Researcher: The target is a Mut7-C RNAse domain-containing protein from a Thermoproteota archaeon: MDFIVDSMSGKLAKWLRILGHSVKYISPEIDDSSILKLAEGSVLITRDHELLKRARKMDLEAYEVPQDLVGAMAWVSNLGVKLKIDPRGTRCPFCDEPLSIVRNREIGIELPKEVIRGHRKFLLCEKCGKVFWFGSHYWKMLRTLARVKEKREEMRINRGL

The starting design is a 75-residue minibinder: SVSLYDDGDLEGLARFIKGLPRKERIMFADVFTEEELQEIERRFRARGIPMRVEPVIVNGRRRFVFRFEDDPNDQ

In silico complex, binder last:
């Protein structure tokens, strides 16, 4: 499932990429007709009510989501976005390129010794060269996913009756 | 692979979980499958960290909680 997002916070887009989904940003220079063509086969997320109205007339998947990150992620999880980070299926939060699983000796850039000493496997974006690993930032991301799962359950209880 | 992916800092993970509010230790467990929780428990025990994963019922729903025997806040 691929997404097209407008001028909303980059946090949702980065999270969707980490969760394995391609996300394209809408440029302000692109007209609505061109956006709607790009949205064929993708999920459009926007707060532009005119664009939403037109997309729905074309039977495109187009939605307005909550503004807060946790609410937005909980909302899109009901479209089939899995709330699990799979290292084999992540995308670069900055470049949208699939990340490669690599070992320390394959990175080719200098990292702090404590990172090298504490971790054996890394995620590399071969396009921009950024490197990621599963330390305390990853645990904070898991905590965020836990909050999203709790929020999703609240939404289901409040709506499912 | 395990959901942790990199198991080199289990002491750091234990400190992180112990720093969570008590309700969030249940919530945090929700991101893992029961199979993954069993593996995490095994790895902590192998490192001498006295952690267990305990089943609990919350609002009629079976969930899990991380409990540490050396944490007074878990008593």
């Amino acid at each position: 499932m691929d997404f097209i997002v407008d001028s909303m916070s980059g946090k949702l887009a980065k999270w969707l990429r980490i969760l394995g989904h391609s996300v394209k940003y809408i440029s302000p220079e692109i007209d609505d007709s061109s956006i709607l063509k790009l949205a064929e086969g993708s999920v459009l997320i926007t707060r532009d009510h005119e664009l939403l109205k037109r997309a729905r007339k074309m039977d495109l998947e187009a939605y307005e989501v909550p503004q807060d990150l946790v609410g937005a992620m909980a909302w899109v999880s009901n479209l089939g976005v899995k709330l699990k980070i799979d290292p084999r299926g992540t995308r670069c939060p900055f470049c949208d390129e699939p990340l490669s699983i690599v070992r320390n000796r394959e990175i080719g850039i200098e990292l702090p010794k404590e990172v090298i000493r504490g971790h054996r496997k890394f995620l590399l974006c071969e396009k921009c060269g950024k490197v990621f690993w599963f330390g305390s930032h990853y645990w904070k991301m898991l905590r965020t996913l836990a909050r999203v799962k709790e929020k999703r359950e609240e939404m289901r209880i409040n709506r499912g009756l | 692979s395990v959901s942790l992916y990199d198991d080199g800092d289990l002491e750091g993970l234990a400190r992180f979980i112990k720093g969570l509010p008590r309700k969030e230790r249940i919530m945090f467990a929700d991101v893992f499958t029961e199979e993954e929780l069993q593996e995490i428990e095994r790895r902590f025990r192998a490192r001498g960290i006295p952690m267990r994963v305990e089943p609990v019922i919350v609002n009629g729903r079976r969930r899990f909680v991380f409990r540490f025997e050396d944490d007074p806040n878990d008593q």

Where do they meet?

Modeller: The binder's first two helices lie against the target helix spanning Tyr138 to Glu153, while its N-terminal loop reaches a patch around target Pro87, His119 and Phe134. All structures and outcomes here are computed predictions, not measurements.

Researcher: The first mutant combines L4I, Y5N and F28M. Binder Leu4 grazes target Tyr138, Tyr5 rests on target Pro87, Ile101, Lys121 and Phe134, and Phe28 meets target Leu142 and Arg143.

Modeller: It scores far below the starting design, our baseline. Ile4 reaches target Trp139 and Met28 keeps the same partners, but Asn5 only brushes target His119 and Phe134. Losing the tyrosine ring may contribute.

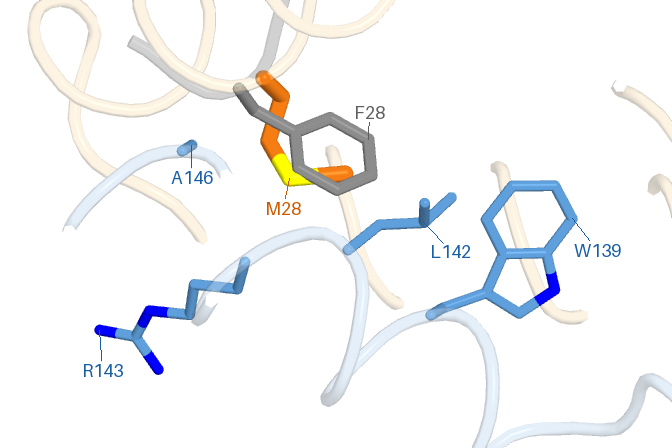
F28M beside target Trp139, Leu142, Arg143 and Ala146, with the old side chain gray, the new orange and target residues blue. Each close-up shows one of several predicted models, with close polar atoms joined by dashes; the text counts only contacts that most of the models share.

Researcher: What about D6E with R63K? Binder Asp6 touches target His119 and hydrogen-bonds to the Arg120 backbone; Arg63, on a binder strand, pairs with target Glu150.

Modeller: Predicted affinity falls. Glu6 forms a salt bridge with target Lys121, but Lys63 has no lasting partner, perhaps because lysine lacks arginine's reach.

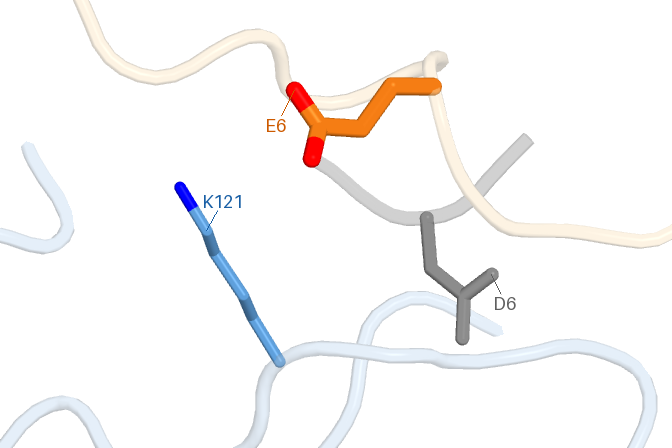
D6E near target Lys121, with the old binder overlaid on the new pose.

Researcher: And S1D, Y5F and F16A? Binder Ser1 is free, Tyr5 occupies its patch, and Phe16, in the first helix, lies against target Trp139, Lys140 and Arg143.

Modeller: The calculation strongly disfavors this mutant and cannot place it reliably, so there are no contacts to explain why.

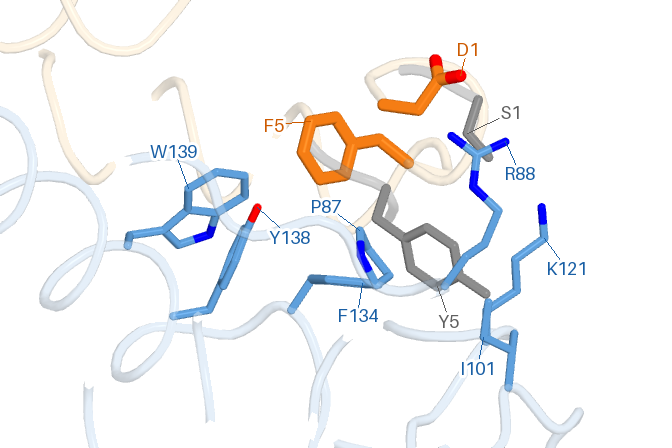
Y5F and S1D, with target residues including Pro87, Lys121 and Phe134.

Researcher: Take Y5F, D6E and G8F. Binder Tyr5 and Asp6 have their original contacts, and Gly8 skims target Gly118.

Modeller: Computed binding goes up, making this the baseline. Phe8 lies against target Tyr138 and Trp139, and Glu6 pairs with target Arg120. Phe5 disengages, while binder Leu4 takes over target Pro87 and Phe134. The added aromatic packing may help, though no replacement is isolated.

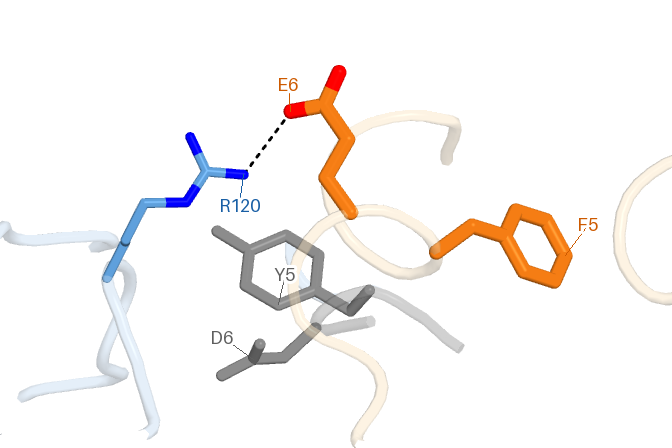
D6E and Y5F with target Arg120, the old binder overlaid on the new pose.

Researcher: How do L13M and M27L fare? These helical binder residues touch target Trp139 and target Ala146, Arg147 and Glu150, respectively.

Modeller: The mutant scores below the baseline. Both positions keep their partners, so the contacts leave the drop unexplained.

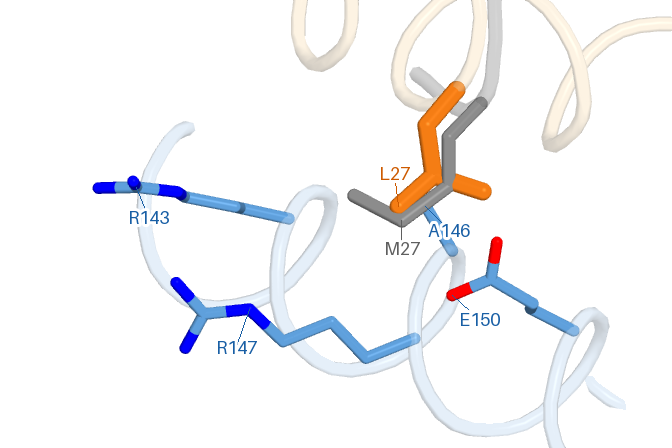
M27L beside target Arg143, Ala146, Arg147 and Glu150.

Researcher: And F16T with R61N? Binder Phe16 spans target Trp139, Lys140 and Arg143, while Arg61, on a binder strand, forms a salt bridge with target Glu153.

Modeller: Predicted affinity falls sharply. Thr16 retains only target Trp139, and Asn61 loses the bridge. Reduced packing and lost charge could both matter.

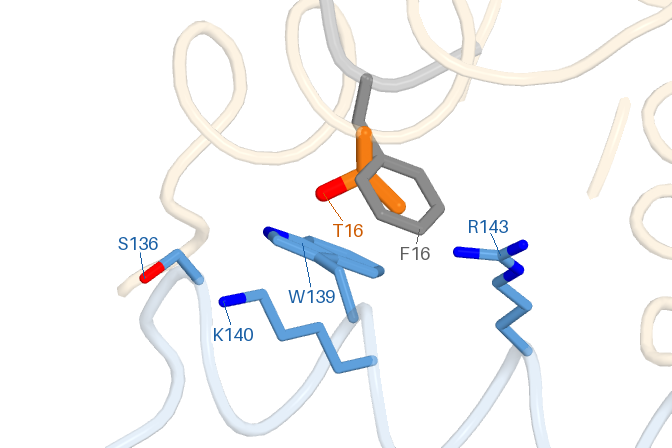
F16T beside target Ser136, Trp139, Lys140 and Arg143.

Researcher: What about F5Y with D9E? Binder Phe5 has no steady partner, and Asp9 grazes target Trp139.

Modeller: The calculation favors this pair, and both join the baseline. Tyr5 settles against target Phe134, Tyr138 and Trp139. Glu9 hydrogen-bonds to target His119 and touches Phe134, plausibly thanks to its extra length.

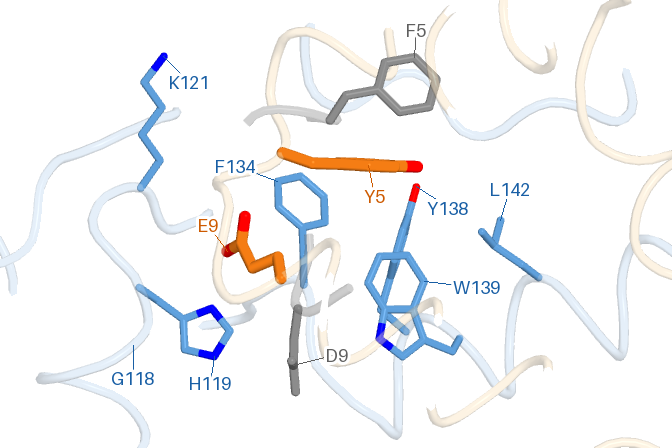
D9E and F5Y, with target residues including His119, Phe134, Tyr138 and Trp139.

Researcher: Consider L13G and E36A. Binder Leu13 rests on target Trp139; Glu36, in the binder's third helix, pairs with target Lys84.

Modeller: Computed binding goes down steeply. Gly13 hardly reaches the tryptophan, the salt bridge disappears and the binder shifts. Glycine may both leave a gap and loosen the helix.

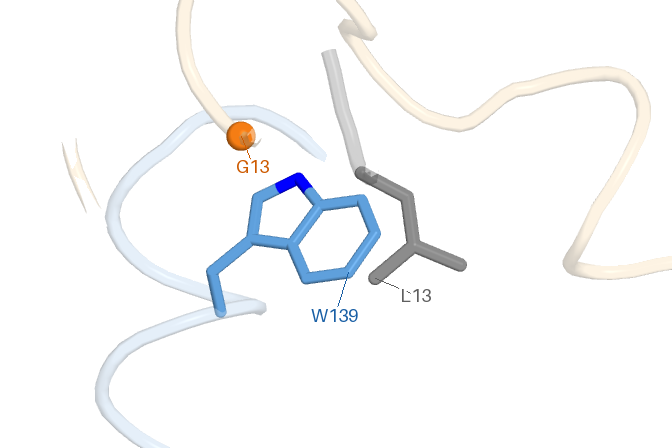
L13G beside target Trp139.

Researcher: And Y5F, F8Y and E36Q? Binder Tyr5 sits among the target's aromatic rings, Phe8 now touches target Gly118, and Glu36 pairs with target Lys84.

Modeller: This scores far below the baseline. Tyr8 hydrogen-bonds to the target Gly118 backbone, but Phe5 moves to target Trp139 and Leu142, and neutral Gln36 loses the bridge. Those changes apparently outweigh the new bond.

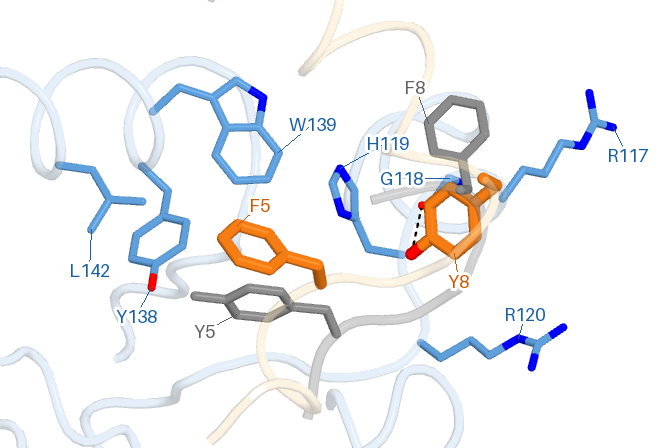
Y5F and F8Y, with target residues including Gly118, His119, Trp139 and Leu142.

Researcher: What of E6R with R61Q? Binder Glu6 leans on target Arg120, and Arg61 pairs with target Glu153.

Modeller: They are predicted to impair binding greatly. Arg6 hydrogen-bonds to the target backbone at Gly118 and His119, but binder Glu9 loses its hydrogen bond and Gln61 only brushes target Glu153. Either loss might be responsible.

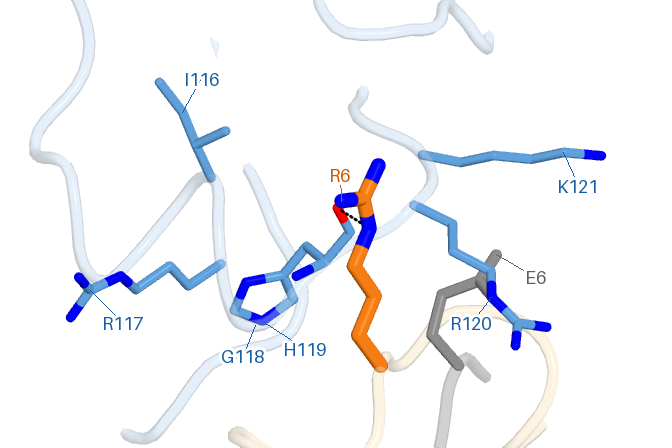
E6R beside the target stretch from Ile116 to Lys121.

Researcher: Take F16M and E24D. Binder Phe16 covers target Trp139, Lys140 and Arg143; Glu24, in the binder's second helix, bridges to target Arg143 and Arg147.

Modeller: Predicted affinity falls a long way. Met16 keeps only target Arg143, and Asp24 has no stable contact. Aspartate seems too short, and methionine lacks a ring's broad face.

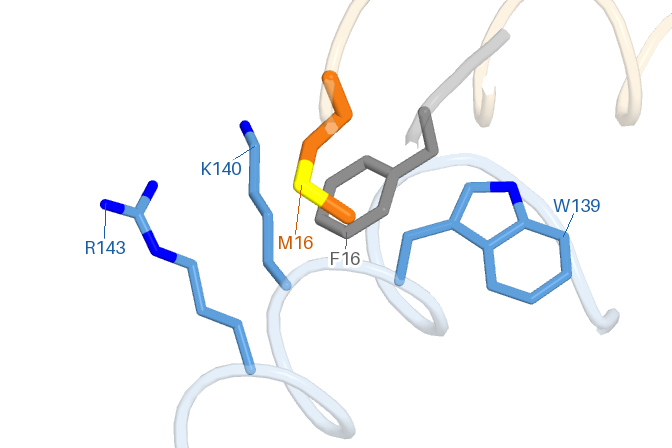
F16M beside target Trp139, Lys140 and Arg143.

Researcher: And E6D alone, where binder Glu6 leans on target Arg120?

Modeller: It scores above the baseline and is carried forward. Asp6 only lightly touches target Gly118, Arg120 and Lys121, so the contacts do not account for the gain.

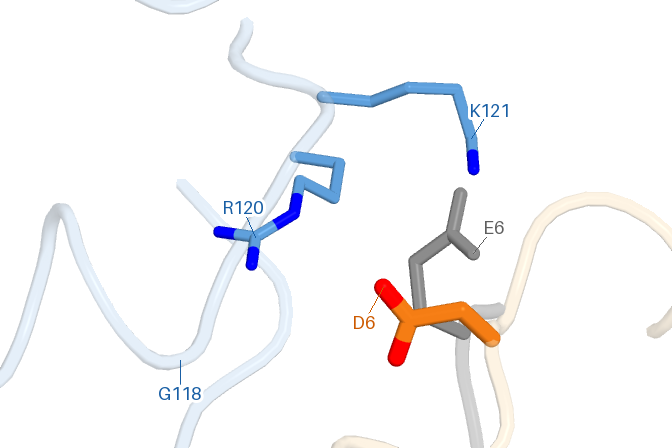
E6D beside target Gly118, Arg120 and Lys121.

Researcher: What about E24W? Binder Glu24 now pairs with target Arg143.

Modeller: It is strongly disfavored by the calculation. Trp24 lies against target Arg143, Ala146 and Arg147, but the salt bridge is gone, and binder Tyr5 and Glu9 lose some packing. Bulk seems a poor substitute for an acid that reaches the arginine.

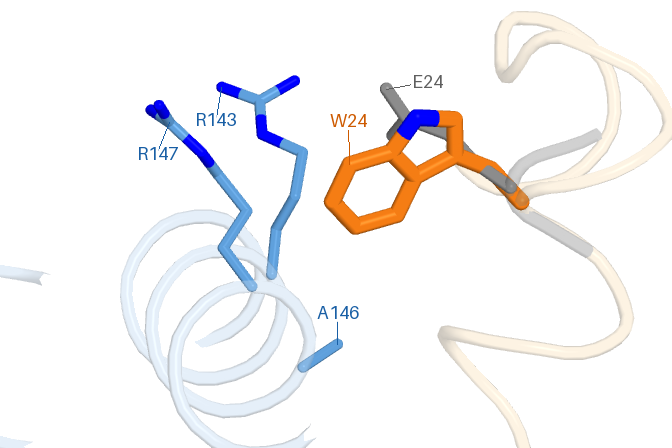
E24W beside target Arg143, Ala146 and Arg147.

Researcher: And Y5F alone? Binder Tyr5 touches target Phe134, Tyr138 and Trp139.

Modeller: Computed binding goes down sharply. Phe5 trades target Phe134 for Leu142, and binder Glu9 also leaves Phe134. The hydroxyl may help position the ring in this setting, although phenylalanine was tolerated earlier, when it made no steady contact.

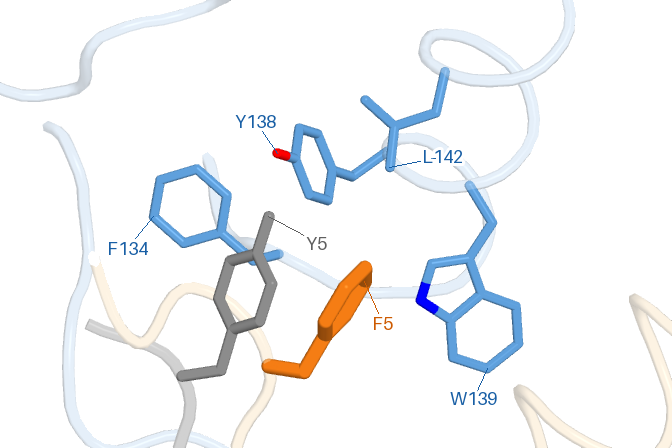
Y5F beside target Phe134, Tyr138, Trp139 and Leu142.

Researcher: Consider E9D, F16M and E24N. Binder Glu9 meets target His119 and Phe134, Phe16 covers target Trp139, Lys140 and Arg143, and Glu24 pairs with that arginine.

Modeller: The mutant scores far below the baseline. No reliable bound arrangement emerges, and the replacements' effects cannot be separated.

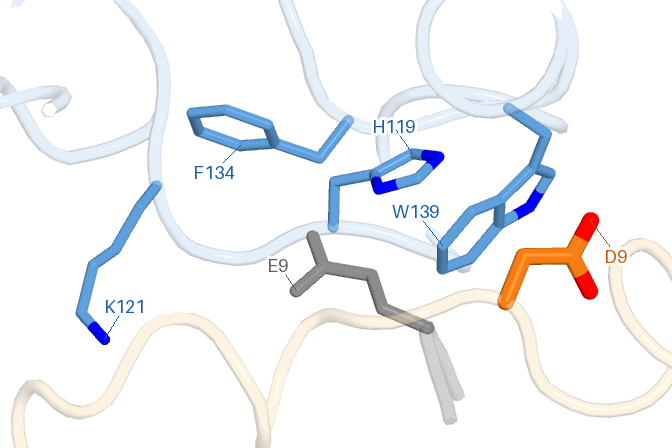
E9D with target His119, Lys121, Phe134 and Trp139.

Researcher: And R61K? Binder Arg61 rests against target Glu153 in a salt bridge.

Modeller: Predicted affinity is essentially unchanged, and the baseline keeps arginine. Lys61 preserves the bridge, suggesting that either positive side chain serves.

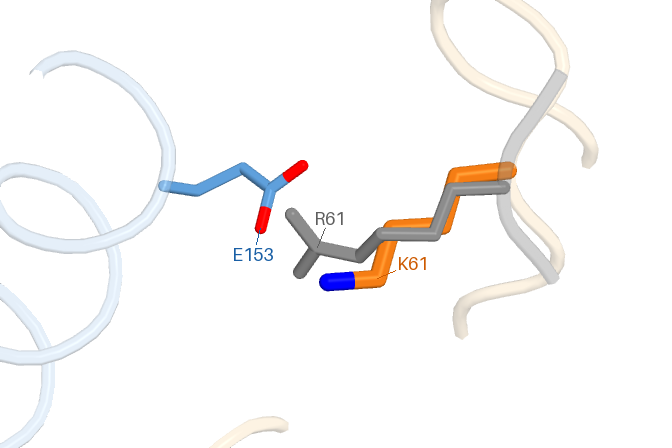
R61K beside target Glu153.

Researcher: Which design is best overall?

Modeller: The one reached with E6D, which scores far above the start and has a confidently predicted interface. Binder positions 5 and 6 are back to their original residues, leaving only G8F and D9E: SVSLYDDFELEGLARFIKGLPRKERIMFADVFTEEELQEIERRFRARGIPMRVEPVIVNGRRRFVFRFEDDPNDQ

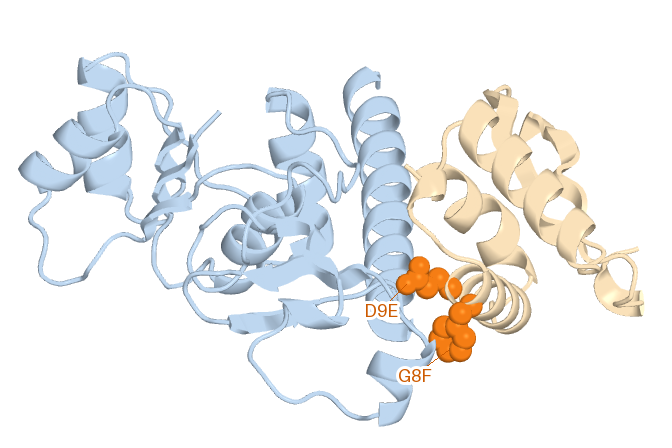
The final complex, with the target pale blue, the binder pale orange and side chains that differ from the start as orange spheres.

Researcher: What does this target want from a binder?

Modeller: The predictions favor broad hydrophobic cover of the target helix: binder Leu13 and Phe16 on target Trp139, with binder Met27, Phe28 and Val31 around target Leu142 and Ala146. At the neighboring patch, they favor binder Tyr5 among the aromatic rings, and Phe8 together with Glu9 against target Gly118 and His119. Aspartate is preferred to glutamate at binder position 6.

Around that core, they favor complementary charges with enough reach: binder Glu24 and Glu36 for target Arg143 and Lys84, binder Arg63 for target Glu150, and arginine or lysine at 61 for target Glu153. They argue against removing the binder's Tyr5 hydroxyl or putting tryptophan at 24. Shrinking binder Leu13, Phe16 or Glu24, or neutralizing the salt bridges, also looks costly, though that evidence comes from combined replacements.